Nanobody changes against a four helix bundle protein

The target, a four helix bundle protein from Gemmatimonadota, or possibly one domain of it: MLPPVAPYERLAAWRLSYRLVLGVYDATDDFPKHELYGLTSQARRAAFSVVANIAEGSAKRGGPEFRRYLDVALGSITELEVALLLARDRRYLTVESWTALERLRNHAGAVLWRLYQAISRHGHQKP

The starting nanobody: EVQLVESGGGVVQPGGSLRLSCVASRISLRIRGAAWYRQTPGNQRDWLATILYYDIIAYADSVKGRFTVSRDNAKNTVYLQMNSLRPEDTALYYCRDGRGRYWGQGTLVTVSS

Structure prediction before any mutation:
């Protein structure tokens, strides 16, 4: 199998976040229909925002611009945390399914934070 | 109707291994995921492991490193590989779908010398 062709696919932060967004879409499929434009939409948007901002930022010129997108992605990871907590407490997710998703979210967030820090340490150098 | 059927339980010596299976009918474990639990007499069911779509997996601390969950989507089956078994692992083991709606009837594991 050939290696991935897209630059962002080489980023662990992107790969983990992509698994996360797929998991969130799958987990929200069975949420009550009255949540379609509420919690379902909010969780999906937050999860997609993480993946999209990592990818878009990686295509920008220079570290400062990449960092701006990573900062948005970091905020979206936290927004997703709140959405998943609410889904658990509303019993739309079992505690066990929530635990599996939350552990992945936390791992993706930790790797995203490390990427953000790595870009910050190099300051104004181009990626 | 929906059924989850566990199998693979039995009697093993401490340090031994067993692989449990959970096969589903009329629902997809690939889509819904699955979780494993165990229960001793007089106690609540304890969660052990969850496997969701895209291999999103979590384990309880008590079994992490000893138990492994996996699946065979072609057979609509989820497995629990149990290694380094101890007497305190003696219990009735249950499968549940990942949406939390259906339970199997359980398979007994006894770990004794």
């Amino acid at each position: 199998m050939l290696p991935p062709v897209a630059p962002y696919e080489r980023l662990a932060a992107w790969r983990l976040s992509y698994r996360l967004v797929l998991g969130v879409y799958d987990a929200t499929d069975d949420f009550p229909k009255h949540e379609l434009y509420g919690l379902t939409s909010q969780a999906r948007r937050a999860a997609f925002s993480v993946v999209a901002n990592i990818a878009e930022g990686s295509a920008k010129r220079g570290g400062p611009e990449f960092r701006r997108y990573l900062d948005v992605a970091l905020g979206s990871i936290t927004e997703l945390e709140v959405a998943l907590l609410l889904a658990r407490d509303r019993r739309y997710l079992t505690v066990e399914s929530w635990t599996a998703l939350e552990r992945l979210r936390n791992h993706a967030g930790a790797v995203l934070w490390r990427l953000y820090q790595a870009i910050s340490r190099h300051g104004h150098q181009k990626p | 109707e929906v059924q989850l059927v566990e199998s693979g339980g039995g009697v093993v010596q401490p340090g031994g291994s067993l692989r449990l299976s959970c096969v589903a009918s009329r629902i997809s474990l690939r889509i819904r995921g699955a979780a494993w639990y165990r229960q001793t007499p007089g106690n609540q069911r304890d969660w052990l492991a969850t496997i969701l779509y895209y291999d999103i997996i979590a384990y309880a601390d008590s079994v992490k490193g000893r138990f492994t969950v996996s699946r065979d989507n072609a057979k609509n089956t989820v497995y629990l590989q149990m290694n380094s078994l101890r007497p305190e692992d003696t219990a009735l083991y249950y499968c549940r779908d990942g949406r939390g709606r259906y339970w199997g009837q359980g398979t007994l594991v006894t770990v004794s010398s």

The site includes two helical stretches of the target. One carries Arg19, Leu22, Gly23 and the acidic Asp26, Asp29 and Asp30. The other carries Glu96, Ser97, Thr99, Ala100, Leu101, Arg103 and Leu104, with Thr94 in a neighboring loop. Numbering runs sequentially along each chain and follows no antibody scheme.

All structures here are predictions, and every verdict on binding is computed from them, not measured. Each candidate changes the working design, the best nanobody so far, and is compared with it.

What does T50N+I56T, both in CDR2, do to the starting design?

Result: Predicted affinity falls sharply. The binder's Ile56 lies against target Ala100, Leu101 and Leu104, while its Thr50 only grazes target Glu96 and Ala100. The candidate cannot be placed reliably. A smaller, polar threonine probably covers that hydrophobic patch poorly, though Asn50 may also contribute.

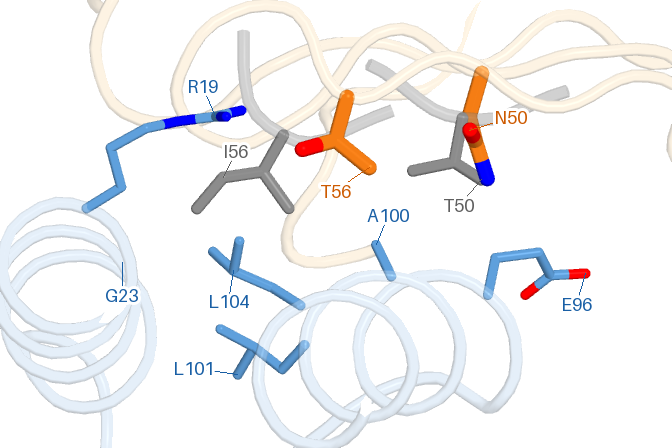
I56T and T50N near target Glu96, Ala100, Leu101 and Leu104, with old side chains gray, new ones orange and target residues blue. Each close-up shows one of several predicted models, with close polar atoms joined by dashes; the text goes by what most predictions agree on, which may be fewer bonds.

How about D55R+Y59K, also in CDR2?

Result: The pair is predicted to be tolerated, with no real gain, and is not kept. Before and after, binder position 55 makes a backbone hydrogen bond to target Arg19, and position 59 makes one to target Arg103. Such bonds can outlast a side-chain swap, here even a charge reversal.

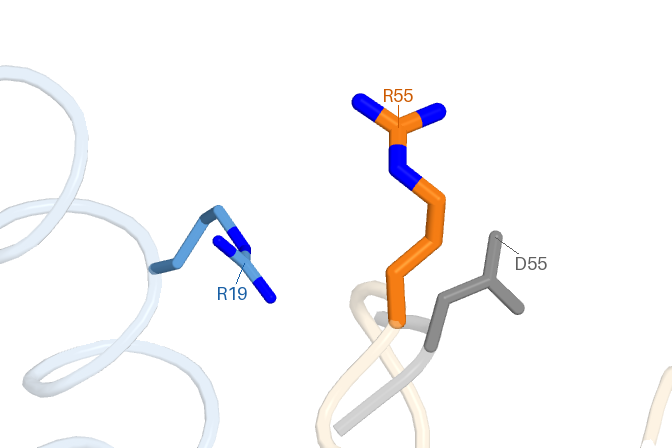
D55R beside target Arg19.

What happens with Y54F+D55S+G100K, spanning CDR2 and CDR3?

Result: By the model, this candidate is much less likely to bind. In the working design, Tyr54 rests against target Leu22, Asp55 bonds to target Arg19, and Gly100 brushes target Thr94. No dependable complex emerges afterward, so the lost hydroxyl, the lost acid and the replaced glycine all remain suspects.

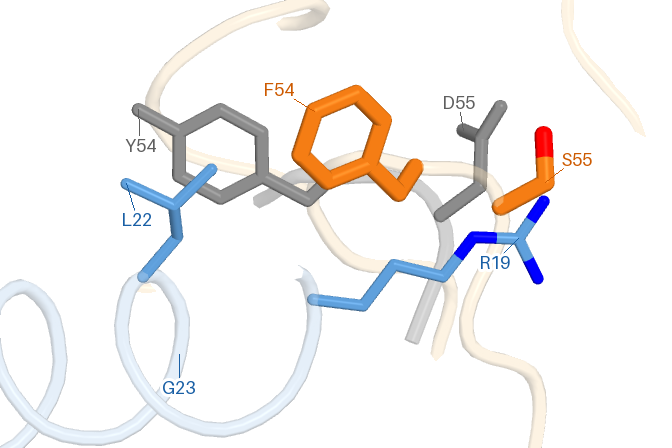
Y54F and D55S near target Arg19, Leu22 and Gly23.

How does T50R+R99V, in CDR2 and CDR3, fare?

Result: It is predicted to be severely damaging. The binder's Arg99 forms salt bridges with target Asp26 and Asp30 and a hydrogen bond to the Asp26 backbone. Valine's side chain can supply none of these, and arginine may crowd the lightly touching position 50. Both are inferences, since the candidate's placement is uncertain.

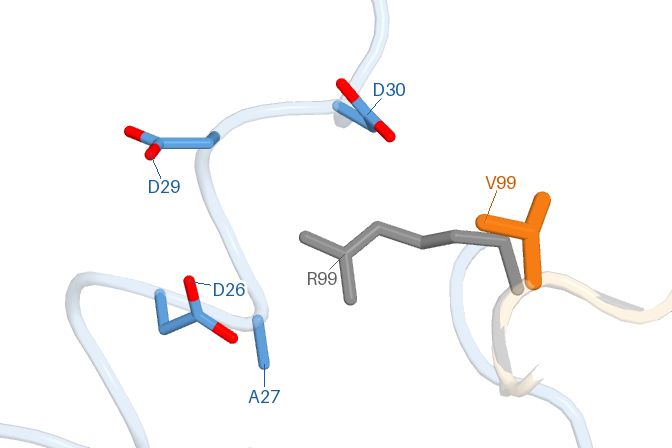
R99V near target Asp26, Asp29 and Asp30, with the variant laid onto the earlier design's pose.

And Y53E+R99K, in the same two loops?

Result: Predicted affinity rises, and this becomes the working design. The binder's Lys99 keeps the salt bridge to target Asp30 and the bond to the Asp26 backbone, but loses the Asp26 salt bridge. Its Glu53 puts a like charge near Asp26, where tyrosine used to rest. Neither explains a gain. New contacts elsewhere might: binder Trp47, Thr50 and Tyr54 now lie against target Thr99, Ala100 and Asp26, respectively.

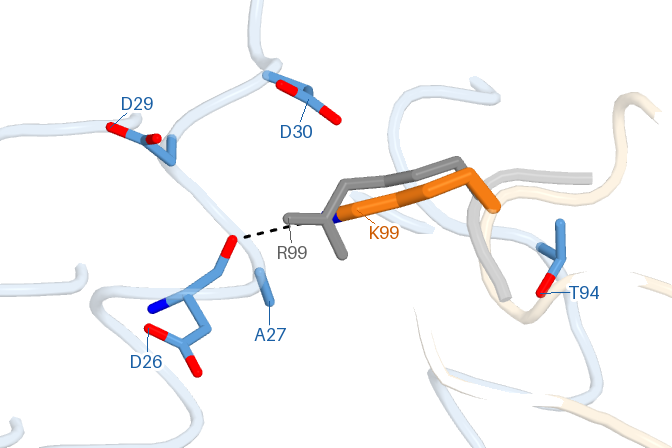
R99K among target Asp26, Asp29 and Asp30.

What follows from E53R+R101K, again in CDR2 and CDR3?

Result: The pair is predicted to be advantageous and is carried forward. Binder Arg53 turns the like-charge encounter with target Asp26 into a salt bridge. Binder position 101 has no lasting target contact with either side chain, so the new charge pairing is the likelier cause, although it is not tested alone.

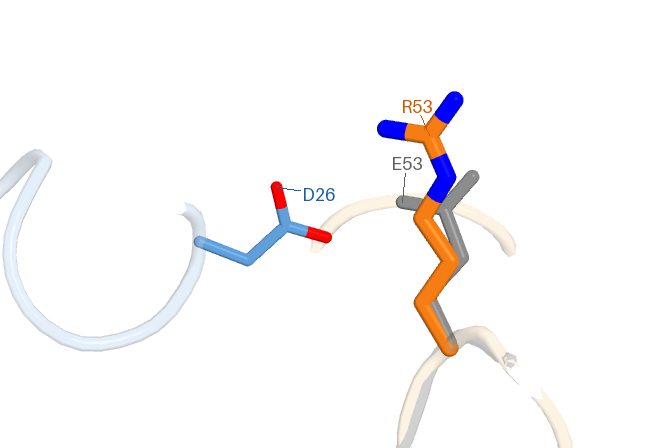
E53R beside target Asp26.

Where does R32H+L52Q, in CDR1 and CDR2, lead?

Result: It is computed to be strongly unfavorable. Binder Arg32, initially paired with target Asp30, has no steady partner by now, and histidine finds none. Binder Leu52 lies against target Ser97 and Ala100, whereas glutamine offers only a hydrogen bond to Ser97, probably a poor trade for nonpolar contact. The binder also loses Tyr54's contact with target Gly23 and Gly98's backbone bond to target Ser97.

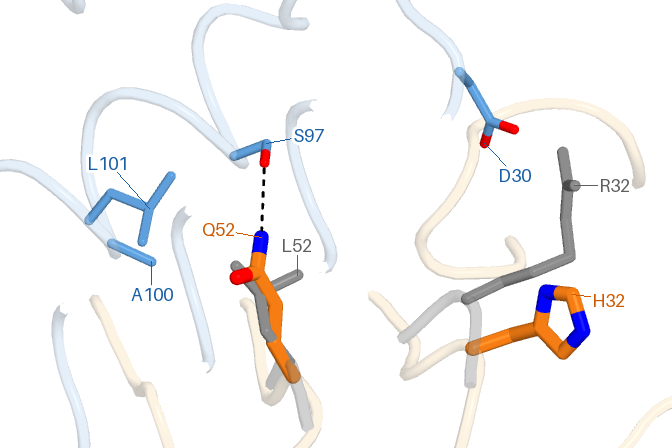
L52Q and R32H with target Asp30, Ser97, Ala100 and Leu101.

What about D55W+R96H, in CDR2 and CDR3?

Result: The model makes this candidate less likely to bind. Binder position 55 retains its backbone bond to target Arg19, and binder position 96 still only skims target Glu96. Binder Ala58 loses its contact with target Thr99, but the contacts give no clear explanation.

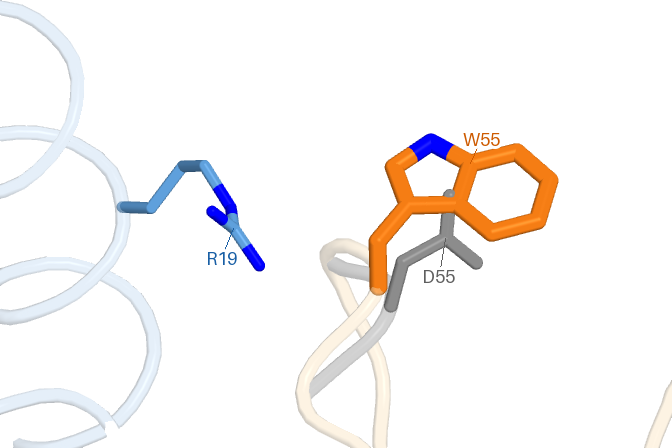
D55W beside target Arg19.

What comes of T50S+G98P+K99Y, in those loops again?

Result: Predicted affinity falls a long way. Binder Tyr99 lies against target Ala27 and Ser97, giving up lysine's Asp30 salt bridge and Asp26 backbone bond. Binder Pro98 has its backbone bond to target Thr94 instead of Ser97, and Ser50 loosens the contact with target Ala100. Salt bridges appear from binder Arg32 to target Asp30 and from binder Arg96 to target Glu96, but evidently do not compensate.

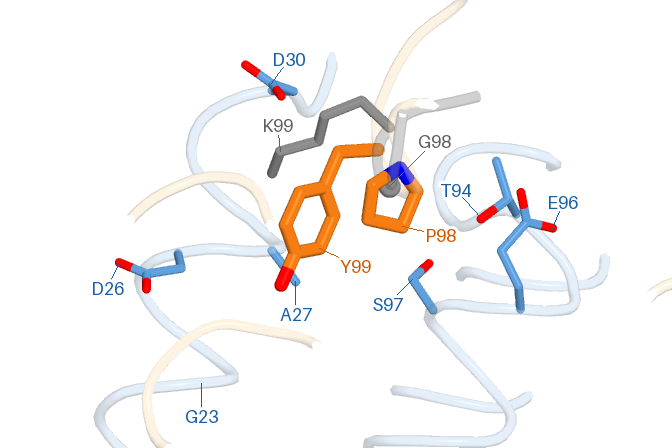
K99Y and G98P near target Asp26, Ala27, Asp30, Thr94 and Ser97.

How does L29Y+R32K+G98S, in CDR1 and CDR3, turn out?

Result: It is computed to be favorable and becomes the working design. Binder Lys32 gains a salt bridge to target Asp29, while Tyr29, like the leucine before it, has no stable contact. Binder Ser98 drops glycine's backbone bond to target Ser97, and Lys99 loses its bond to the target Asp26 backbone. Binder Leu52 trades target Ser97 for Leu101, and Thr50 gains target Glu96. The extra charge pair and hydrophobic contact plausibly outweigh the losses, but no single change can claim the credit.

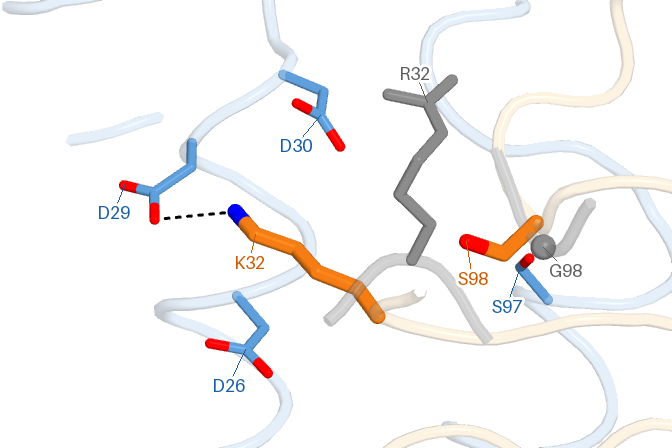
R32K and G98S with target Asp26, Asp29, Asp30 and Ser97.

What is the effect of I56Y+G100P, in CDR2 and CDR3?

Result: The pair is predicted to be very damaging. Binder Ile56 sits against target Ala100, Leu101 and Leu104, binder Gly100 has no steady partner, and the candidate yields no trustworthy pose. Tyrosine may fit that patch badly, or proline may distort CDR3.

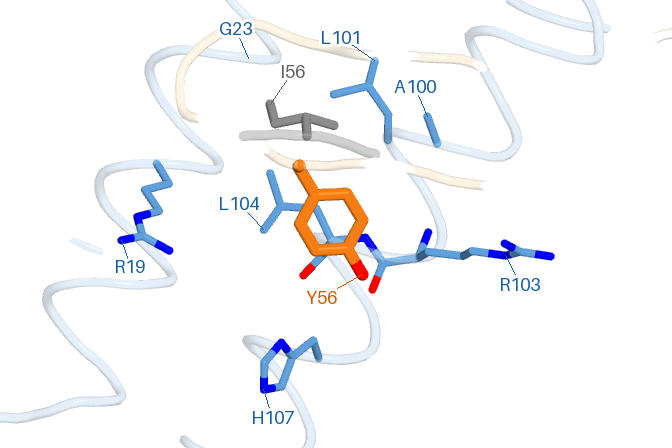
I56Y near target Ala100, Leu101 and Leu104.

What of two tyrosines, K32Y+L52Y, in CDR1 and CDR2?

Result: Binding is far less likely, by the model. Binder Tyr32 gives up the salt bridge to target Asp29 and merely brushes it and Asp26. Binder Tyr52 leaves target Ala100 and Leu101 to touch and hydrogen-bond Ser97, while Thr50 loses target Glu96. As with glutamine, a bond to Ser97 seems a poor substitute for leucine's contacts.

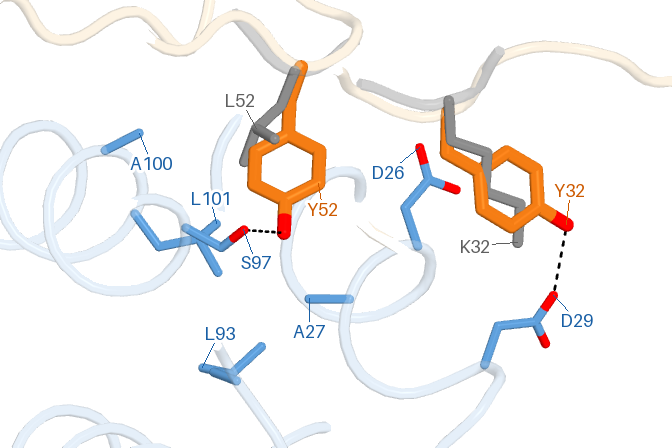
L52Y and K32Y with target Asp26, Asp29, Ser97, Ala100 and Leu101.

What does T50K+K99S, moving a positive charge from CDR3 to CDR2, bring?

Result: Predicted affinity falls steeply. Binder Ser99 has no lasting contact, so the salt bridge to target Asp30 is gone. Binder Lys50 lies along target Glu96 and hydrogen-bonds to Ser97, but forms no salt bridge. Both it and Leu52 lose target Ala100, so the charge apparently achieves little in its new place.

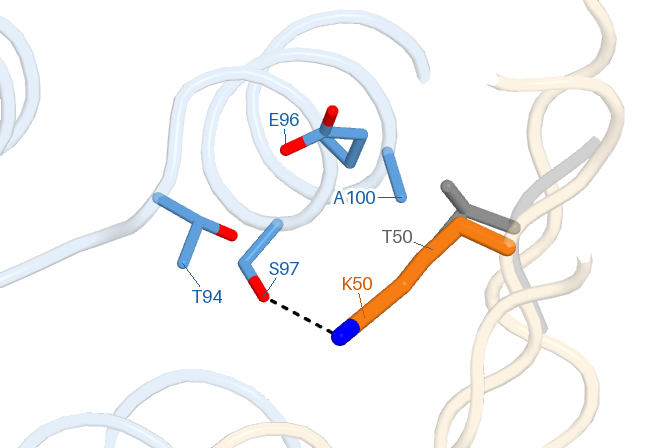
T50K near target Glu96, Ser97 and Ala100.

How does L52Q+I56P, both in CDR2, compare?

Result: It is computed to be highly unfavorable. Binder Leu52 and Ile56 together cover target Ala100, Leu101 and Leu104, and without them the model cannot settle on a complex. Glutamine adds polarity there, and proline may bend the loop.

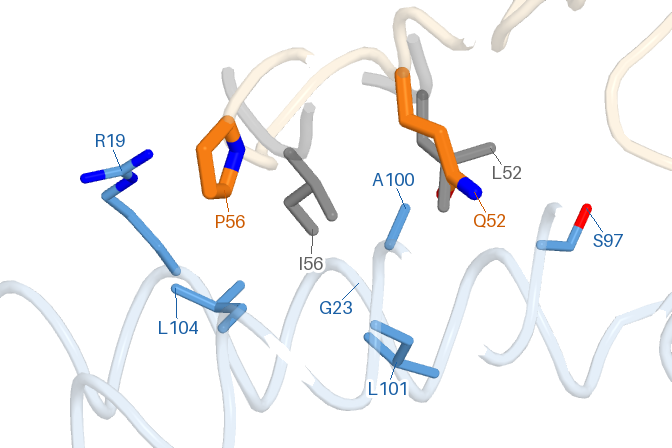
I56P and L52Q near target Ala100, Leu101 and Leu104.

And L52V+I56E+G100L, across CDR2 and CDR3?

Result: This candidate is much less likely to bind, by the model, and its placement is unreliable. Valine shortens the binder's reach toward target Ala100 and Leu101, and glutamate would bring charge to the same hydrophobic patch. Leucine replaces a binder glycine with no steady contact and could alter the loop's shape.

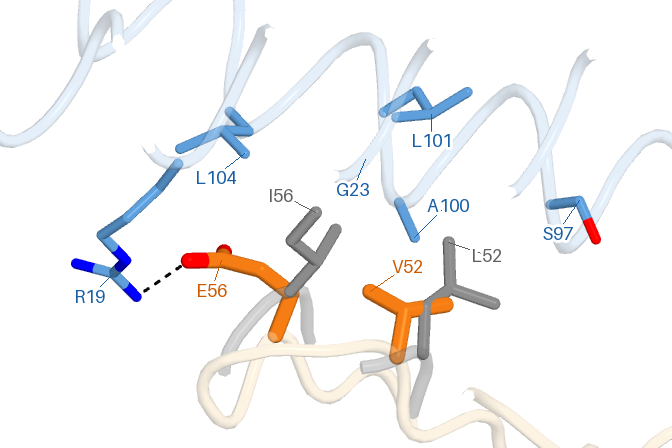
I56E and L52V near target Ala100, Leu101 and Leu104.

What happens with A58K+S98T, in CDR2 and CDR3?

Result: A large fall in affinity is predicted. Binder Lys58 keeps alanine's contacts with target Thr99 and Ala100, but also reaches target Arg103, where repulsion is plausible. Binder Thr98, like serine, only grazes target Thr94 and Ser97. Gains elsewhere, including binder Lys99's restored bond to the target Asp26 backbone, do not offset the loss.

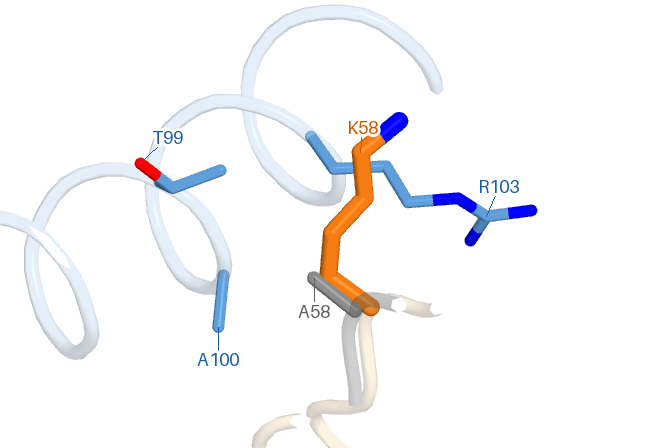
A58K beside target Thr99, Ala100 and Arg103.

How does T50Y+S98H, in the same loops, fare?

Result: It is predicted to be damaging. Binder Tyr50 adds target Ser97 to threonine's contacts with Glu96 and Ala100, while His98 makes only glancing contacts. Binder Leu52 leaves target Ala100 and Leu101 for Asp26, and Tyr54 loses target Gly23. The bulkier side chains may push CDR2 out of place.

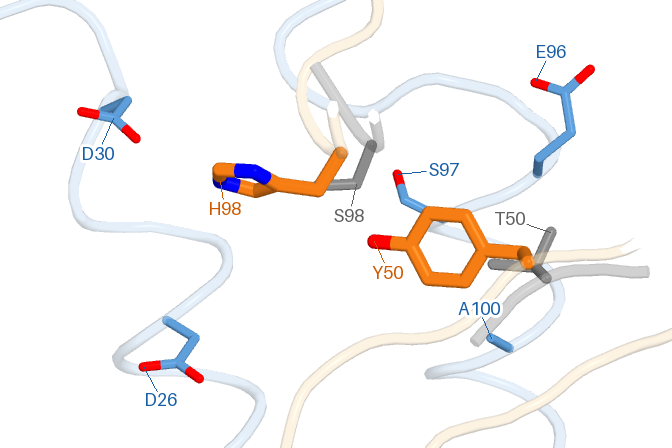
T50Y and S98H with target Asp26, Asp30, Glu96, Ser97 and Ala100.

The best design overall carries L29Y+R32K+Y53R+G98S+R99K+R101K. Its interface is modelled with confidence, and its predicted affinity is far above that of the start.

Its sequence: EVQLVESGGGVVQPGGSLRLSCVASRISYRIKGAAWYRQTPGNQRDWLATILRYDIIAYADSVKGRFTVSRDNAKNTVYLQMNSLRPEDTALYYCRDSKGKYWGQGTLVTVSS

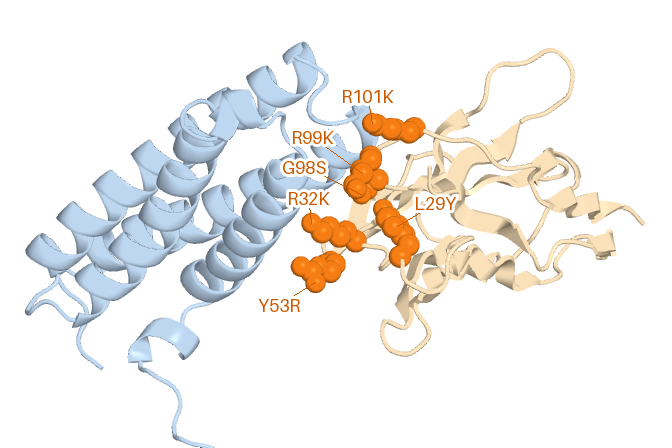
The final complex, with the target pale blue, the binder pale orange and side chains that differ from the start as orange spheres.

So what does this target want? The predictions favor positive side chains facing its acidic helix: binder Arg53 with target Asp26, Lys32 with Asp29, and Lys99 with Asp30. They also favor aliphatic Leu52 and Ile56 over the target's patch of Ala100, Leu101 and Leu104, flanked by the binder's small Thr50 and Ala58. Binder Tyr54 covers target Leu22, Gly23 and Asp26, and framework Tyr37 and Trp47 meet target Glu96. Binder position 55 bonds to target Arg19 through the backbone and accepts aspartate or arginine.

The predictions argue against replacing binder Thr50, Leu52 or Ile56, removing the positive charge at binder position 99, or placing lysine at 58 near target Arg103. Since every candidate combines changes, these preferences are inferred from patterns, and none is isolated.